Biochemist: The target is a cAMP-binding domain from Micromonosporaceae, of the kind found in CRP or protein kinase A regulatory subunits: MITSSVSASVQARRSTHHSARPLTPSARTALFDLGVRRQVDAGQIVIHEGFRESHLVLLEEGLTKVTANLPDGRTALLALRIGGDLVGEMSALNGEPRSATITTCRPTRYSVIRPDRFKLFLRNHPDAALELAAMVSDRLRWSNRRRIDFTGYGVKERVARVIAEMCRTHGRQQRDGVVIDVRLTQPELATICGAAETSVHKALRELRGDGLVETDYRRITVRDLPGLQKAGKLDPAAG

The starting nanobody is: DVQLQASGGGSVQAGGSLRLSCVASQNLSSNDVMGWYRQVPGSQRERVALIQFDRTSYAGSVEGRFTISRDNAKNSIYLQMNNLKPEDSAVYYCRARGANDYWGQGTQVTVSS

Predicted starting complex, target first:
Amino acid sequence: MITSSVSASVQARRSTHHSARPLTPSARTALFDLGVRRQVDAGQIVIHEGFRESHLVLLEEGLTKVTANLPDGRTALLALRIGGDLVGEMSALNGEPRSATITTCRPTRYSVIRPDRFKLFLRNHPDAALELAAMVSDRLRWSNRRRIDFTGYGVKERVARVIAEMCRTHGRQQRDGVVIDVRLTQPELATICGAAETSVHKALRELRGDGLVETDYRRITVRDLPGLQKAGKLDPAAG
Amino acid sequence: DVQLQASGGGSVQAGGSLRLSCVASQNLSSNDVMGWYRQVPGSQRERVALIQFDRTSYAGSVEGRFTISRDNAKNSIYLQMNNLKPEDSAVYYCRARGANDYWGQGTQVTVSS
């Protein structure tokens, strides 16, 4: 019998834009060394909306959620950040109060960087400044796609599109699919998709029934990324 | 699990002072963000003051008049409100955020002109 060959045609992240990653390893190491290292448990507030401090946080290991209060009292999930991600850059660069709250979801290590040291670092490392600009551009593009999705796609398509994008940015390749293990709940996914929780639940059931994803407690595994991209009406990668 | 009991509201004439208290039923971490919010009926709840460790933040409309403080030994936060104005009239709520997000029941502040 033929021995099984694992499809190792994993090209992790094929990207046609300039950077799919927040920072290069050498830039991350240099930035970690600029700041004060911290380690905290899950449930810690690293940055809270409305505070006026301007320090940055460079995540080394862990998971954080970026949230904002809605006028009706709910909390919307805006983004997820993991090891290698820089957060707090908006206040550091423009001096505005914190626009969102950043809370750890599991034990997290990070470096707290003073804004003056960060700005000096960027002046002395133009490549890192370009990487930061690319990171900010990617975050803006993510946000713009969510706005476009609200007008152009139904709920199942929006859910498929968000999961496919998270697969690219937060996925870990495993034998049987790409695991998105970022402690995402269905209510949180609903706020990203701009949809009712019941509609998101239905969409996930349909995507599971089509063999495209599996869902576990706070974890999504993408079984068939090309199929999921088709369900979201995403253009298959040109490369 | 954690109950927040707000008190200290009341009626006062413009220019007066009040001190609000919020007591937690259990110890809270210093990393938790404690705060005061206020709401006028029919409006959204707005942030008034925040404290985490020894860091504070205030809404512009109250800066210089209100002071938030924290007494970890008593699991309490306070809001000293000076030079009160009629537009400060609202229900004031305390909030504790960390691993969980807790709200107090609120205390009424009424400032008459």

How does it sit?

Structural biologist: Numbering each chain sequentially, binder Asn31, Val33, Leu50, Gln52, Arg55 and Ser57 line the target's loop stretch from Gln44 to Glu53. CDR3 reaches target Gly43, His48 and Asn69, while the framework meets target Glu49 and Pro71. All structures and outcomes here are computed by a prediction model rather than measured.

Biochemist: In the binder, Leu50 rests against target His48 and Phe51, and Thr56 grazes Phe51. Is Leu50→Val + Thr56→Asn expected to bind worse?

Structural biologist: Yes, far worse, with no reliable pose. Valine may be too short to reach those rings, though either swap could be responsible.

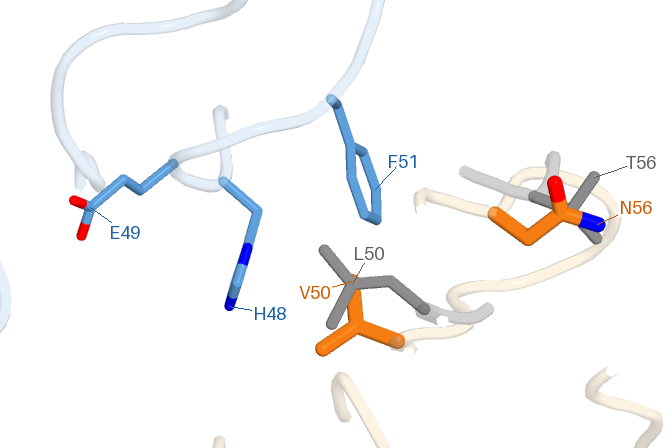
Leu50→Val + Thr56→Asn near target His48, Glu49 and Phe51, with old side chains gray, new ones orange and target residues blue. Dashes in these pictures mark polar contacts in a single prediction; only those that persist from model to model count as bonds in the text.

Biochemist: Asn31 contacts target Gln44 and the Ile45 backbone; Arg97 hydrogen-bonds to target His48. Does Asn31→Ser + Arg97→Thr outperform the reference, our best design so far?

Structural biologist: No, its predicted binding is far poorer, and its placement is uncertain. Both shorter side chains may fall short of their partners.

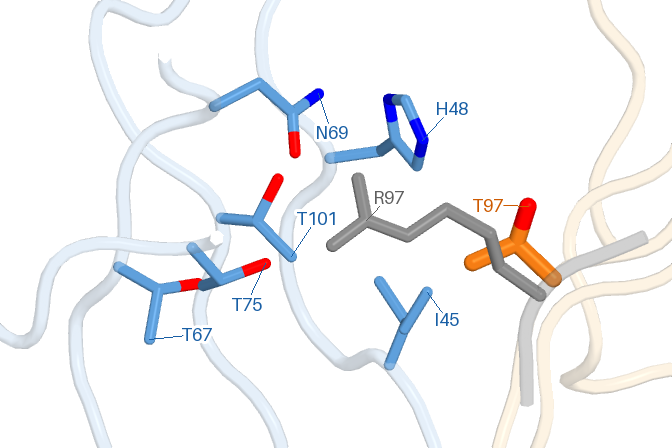
Arg97→Thr near target Ile45, His48 and Thr101.

Biochemist: Val33 lies against target Ile45 and His48. Does Val33→Pro + Arg97→Lys, again replacing that His48 partner, weaken or strengthen association?

Structural biologist: It weakens predicted association greatly, leaving no trustworthy pose. Proline could distort CDR1, or lysine could miss the hydrogen bond.

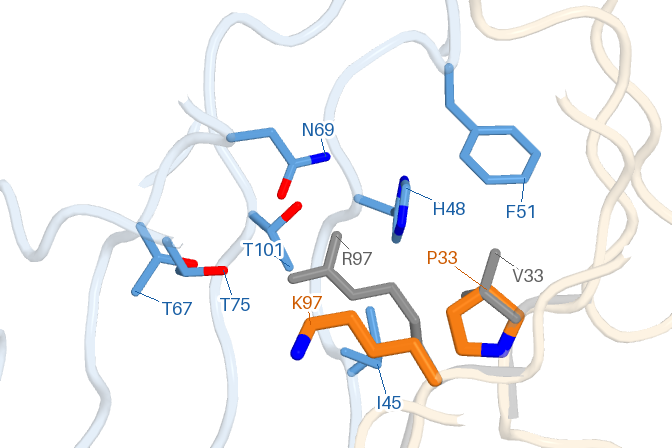
Val33→Pro + Arg97→Lys laid onto the earlier pose, near target Ile45, His48 and Phe51.

Biochemist: Ser57 hydrogen-bonds to the target's Gly50 backbone and touches Phe51, which Thr56 skims. Your best estimate for Thr56→Ser + Ser57→Pro?

Structural biologist: Much weaker binding, by this estimate, with no dependable pose. Proline has neither a hydroxyl nor a backbone NH to donate, making it the likelier culprit.

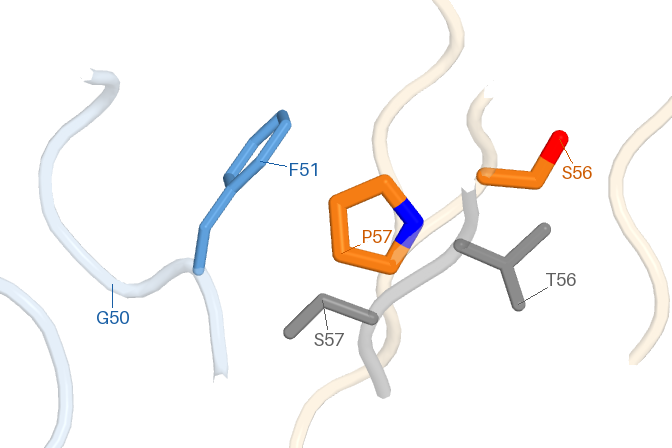
Thr56→Ser + Ser57→Pro beside target Gly50 and Phe51.

Biochemist: Leu50→Ile + Ser57→Arg changes two residues that touch target Phe51. Will it bind worse?

Structural biologist: Yes, far worse in the prediction, which cannot place it convincingly. Isoleucine branches closer to the backbone and arginine is much larger than serine, so either might spoil a snug fit.

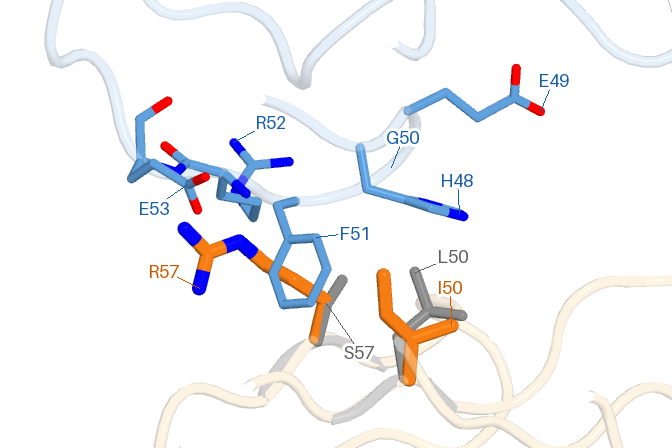
Leu50→Ile + Ser57→Arg laid onto the earlier pose, near target His48, Gly50 and Phe51.

Biochemist: Arg55 touches target Phe51 and forms a salt bridge with Glu53. Is it correct that Arg55→Lys outperforms the reference?

Structural biologist: Correct, it is predicted to bind better and becomes the reference. Lysine keeps both interactions, and binder Gln52 now leans on Phe51 too. The slimmer side chain may give its neighbor room while preserving the charge pair.

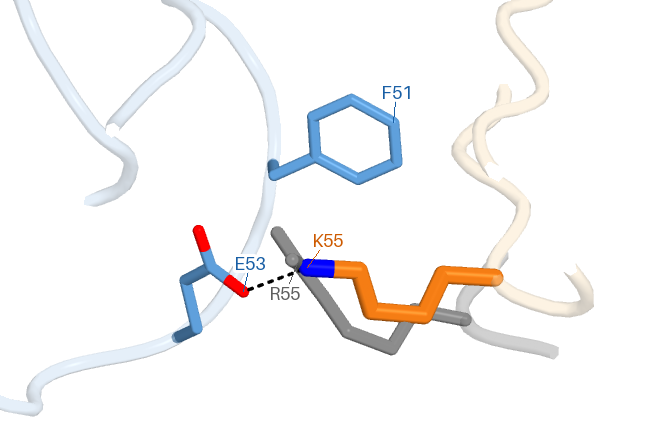
Arg55→Lys beside target Phe51 and Glu53.

Biochemist: Asp32 has no lasting target contact, while Arg97 now hydrogen-bonds to target His48 and Thr101. Does Asp32→Asn + Arg97→Gln weaken or strengthen association?

Structural biologist: It strengthens it in the model, so both swaps carry forward. Gln97 keeps the His48 bond without Thr101, and Asn32 makes no stable contact. Binder Val33 gains contact with target Phe51, and Lys55 lies against Glu53. A neutral amide seems sufficient for His48, but neither swap can take sole credit.

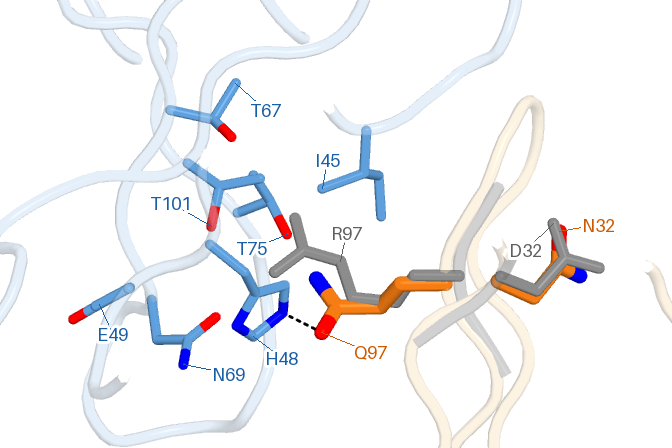
Asp32→Asn + Arg97→Gln near target Ile45, His48 and Thr101.

Biochemist: Gln52 bonds to the target's Ile45 backbone and contacts Phe51, where Thr56 makes a glancing touch. What do you estimate for Gln52→Tyr + Thr56→Trp?

Structural biologist: A large drop in predicted binding, without a credible pose. Two bulky rings may crowd Phe51, and the glutamine amide is gone.

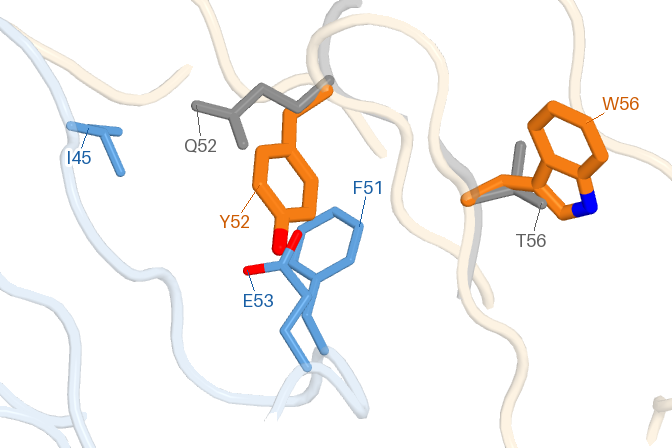
Gln52→Tyr + Thr56→Trp laid onto the earlier pose, near target Ile45, Phe51 and Glu53.

Biochemist: Next is Val33→Trp + Gln52→Leu + Lys55→Met + Gly98→Tyr. The first two touch target Ile45 and Phe51, Lys55 pairs with Glu53, and Gly98 brushes Gly43, Ile45 and Thr103. Will it bind worse?

Structural biologist: Yes, far worse by prediction, and no clear pose emerges. Leucine and methionine cannot supply the side-chain hydrogen bond and salt bridge, and the rings may clash.

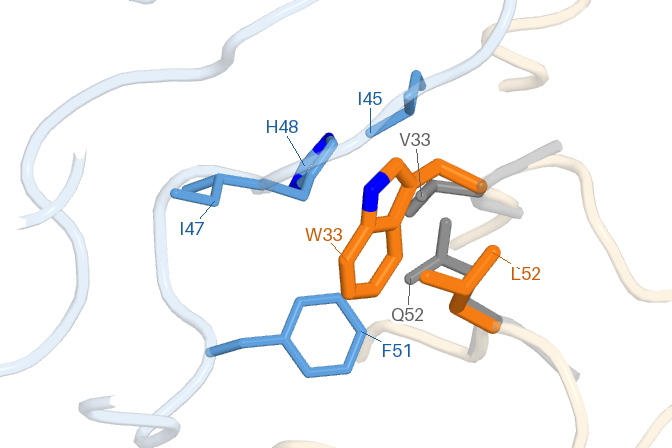
Val33→Trp + Gln52→Leu laid onto the earlier pose, near target Ile45, His48 and Phe51.

Biochemist: Ser29 grazes target Gln44, Phe53 has no regular contact, Thr56 skims Phe51, and Ala99 touches Gly43, bonding backbone to backbone. Does Ser29→Tyr + Phe53→Leu + Thr56→Val + Ala99→Gly outperform the reference?

Structural biologist: It does in the prediction, and all four carry forward. Tyr29 and Val56 touch only lightly, Leu53 stays uninvolved, and Gly99 keeps the backbone bond. Binder Asn32 takes over from Asn31, hydrogen-bonding to target Gln44 and the Ile45 backbone, while Val33 leaves Phe51. That CDR1 rearrangement may explain the gain, but which swap causes it is unclear.

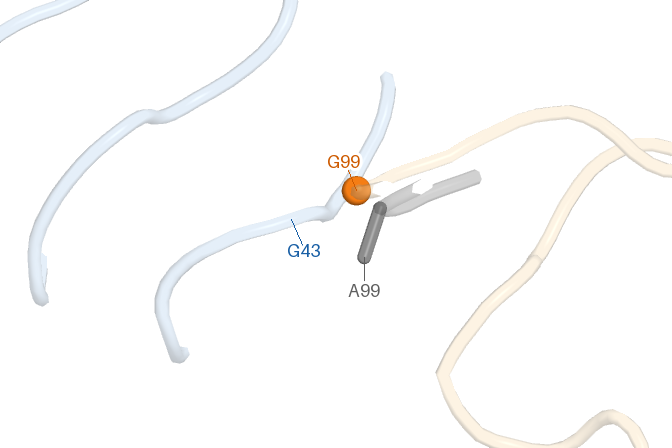
Ala99→Gly beside target Gly43.

Biochemist: Gly98 only brushes target Gly43, Ile45 and Thr103. Does Gly98→Ala weaken or strengthen association?

Structural biologist: It weakens it sharply in the model. Ala98 holds no lasting contact, and binder Asn32 loses its hydrogen bonds, although Asn31 bonds to target Gln44 and Gln97 settles against His48. CDR3 may need glycine's small size or backbone freedom here, which would also fit the result with tyrosine.

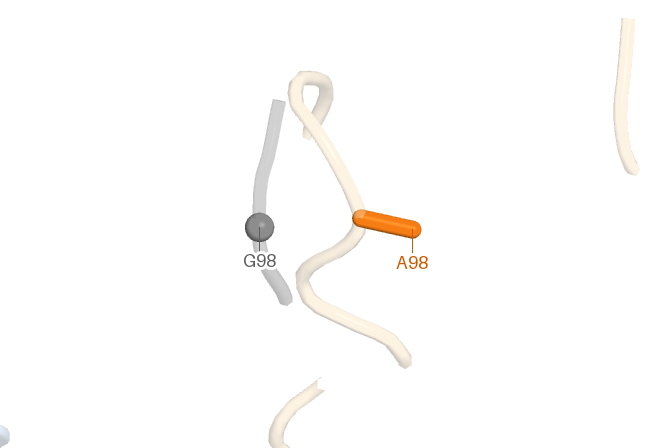
Gly98→Ala, with the old binder laid onto the new pose and no target residue close enough to draw.

Biochemist: Asn32 holds target Gln44 and Ile45, Val56 grazes Phe51, Ser57 bonds to Gly50, and Gln97 to His48. Your estimate for Asn32→Tyr + Val56→Thr + Ser57→Ala + Gln97→Arg?

Structural biologist: Far weaker binding, by this estimate. Arg97 bonds to target His48 and Thr101, and Thr56 and Ala57 still touch Phe51. But Tyr32 disengages, the Gly50 bond disappears, and binder Arg47 and Leu50 lose contact with Gly50, as does Trp103 with target Gly73. Arginine's added contacts apparently cannot offset those losses.

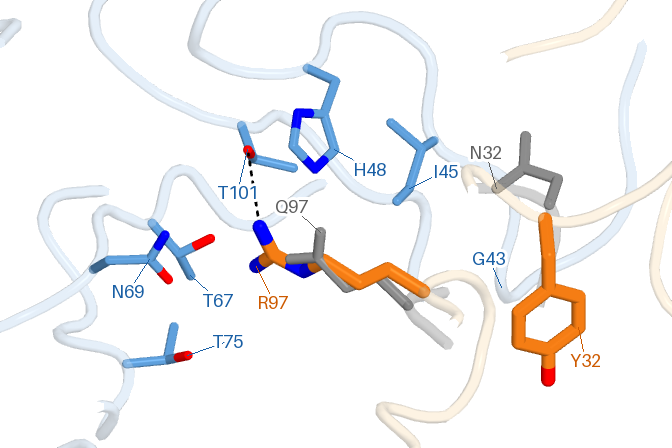
Asn32→Tyr + Gln97→Arg near target Gly43, Ile45, His48 and Thr101.

Biochemist: Tyr29→Ser + Asn32→Asp + Met34→Leu + Ser57→Ala also replaces both hydrogen-bonding residues, Asn32 and Ser57. Tyr29 skims target Gln44, and Met34 has no regular contact. Will it bind worse?

Structural biologist: Yes, predicted binding is far worse. None of the new CDR1 residues engages steadily, and Ala57 keeps Phe51 without the Gly50 bond. Aspartate lacks asparagine's side-chain donor, which may matter in this arrangement, though the other swaps cloud the picture.

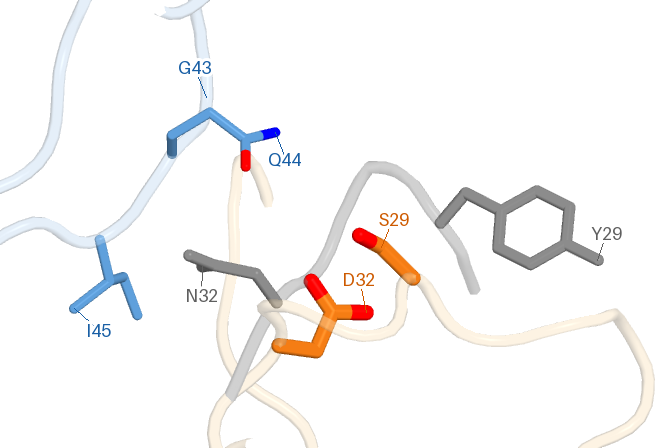
Tyr29→Ser + Asn32→Asp near target Gly43, Gln44 and Ile45.

Biochemist: Asn32→Leu changes only that partner of target Gln44 and Ile45. Does it outperform the reference?

Structural biologist: No, it is predicted to underperform. Leu32 makes no lasting contact, while binder Asn31 returns to target Gln44 and Val33 to Phe51. Leucine is similar in size but cannot hydrogen-bond through its side chain, suggesting that the amide matters.

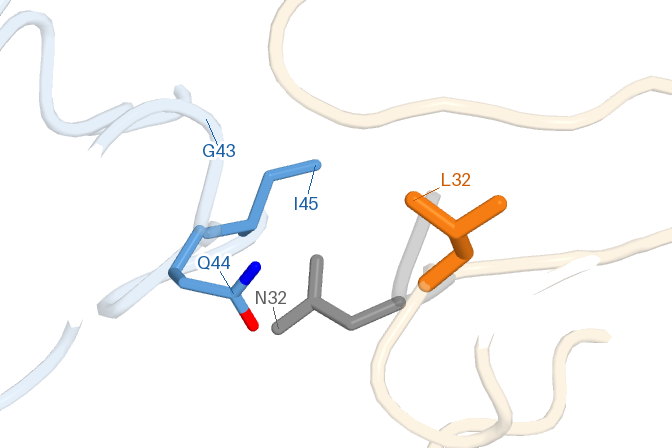
Asn32→Leu near target Gly43, Gln44 and Ile45.

Biochemist: Tyr29→Phe + Asn32→Tyr + Ser57→Ala + Asp101→Ser replaces the same hydrogen-bonding pair, plus light contacts from Tyr29 to target Gln44 and from Asp101 to Gly73 and Thr75. Weaker or stronger?

Structural biologist: Weaker, as modelled. Phe29, Tyr32 and Ser101 make no stable contacts, Ala57 retains only Phe51, and binder Gln97 gains target Ile45. The lost hydrogen bonds probably hurt, but the contacts don't explain why the drop is milder than in the other Ala57 candidates.

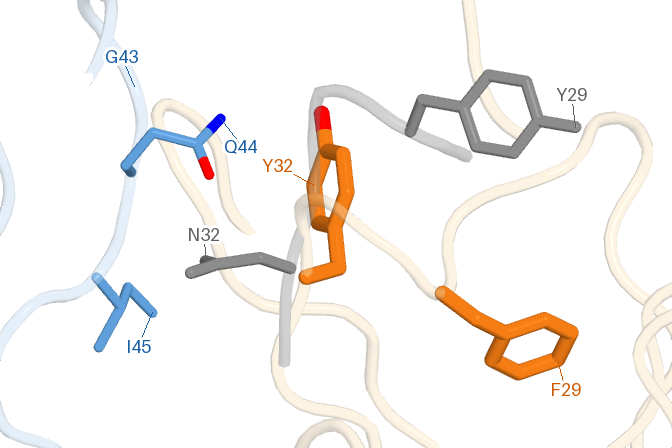
Tyr29→Phe + Asn32→Tyr near target Gly43, Gln44 and Ile45.

Biochemist: Which candidate is best overall?

Structural biologist: The one carrying Ser29→Tyr + Asp32→Asn + Phe53→Leu + Arg55→Lys + Thr56→Val + Arg97→Gln + Ala99→Gly: DVQLQASGGGSVQAGGSLRLSCVASQNLYSNNVMGWYRQVPGSQRERVALIQLDKVSYAGSVEGRFTISRDNAKNSIYLQMNNLKPEDSAVYYCRAQGGNDYWGQGTQVTVSS

It is predicted to bind far better than the start, with moderate confidence in the interface.

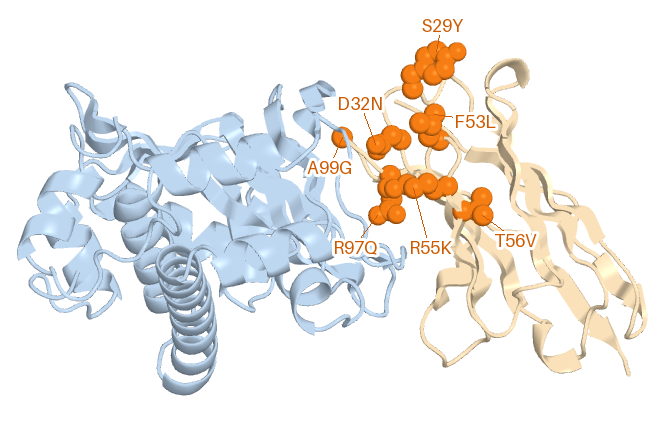
The whole final complex, target pale blue and binder pale orange, with side chains that differ from the start as orange spheres.

Biochemist: So what does this target want from a binder?

Structural biologist: The predictions favor compact hydrogen-bonding partners along its loops: binder Asn32 for target Gln44 and Ile45, Gln52 for the Ile45 backbone, Ser57 for Gly50, and Gln97 for His48. Modest hydrophobic side chains, Val33 and Leu50, cover target Ile45, His48 and Phe51, while positive Lys55 and Arg47 pair with target Glu53 and Glu49. Binder Arg95 bonds to target Asn69, Gly99 bonds to Gly43 through its backbone, and the framework meets Pro71 and Gly73.

Single swaps support lysine at binder position 55, asparagine at 32 and glycine at 98; the rest is less certain. The predictions disfavor prolines at 33 or 57, bulky rings at 32, 33, 52 or 56, and reshaping Leu50, though each appears only alongside other swaps. They favor keeping the loop hydrogen bonds and leaving position 98 without a side chain.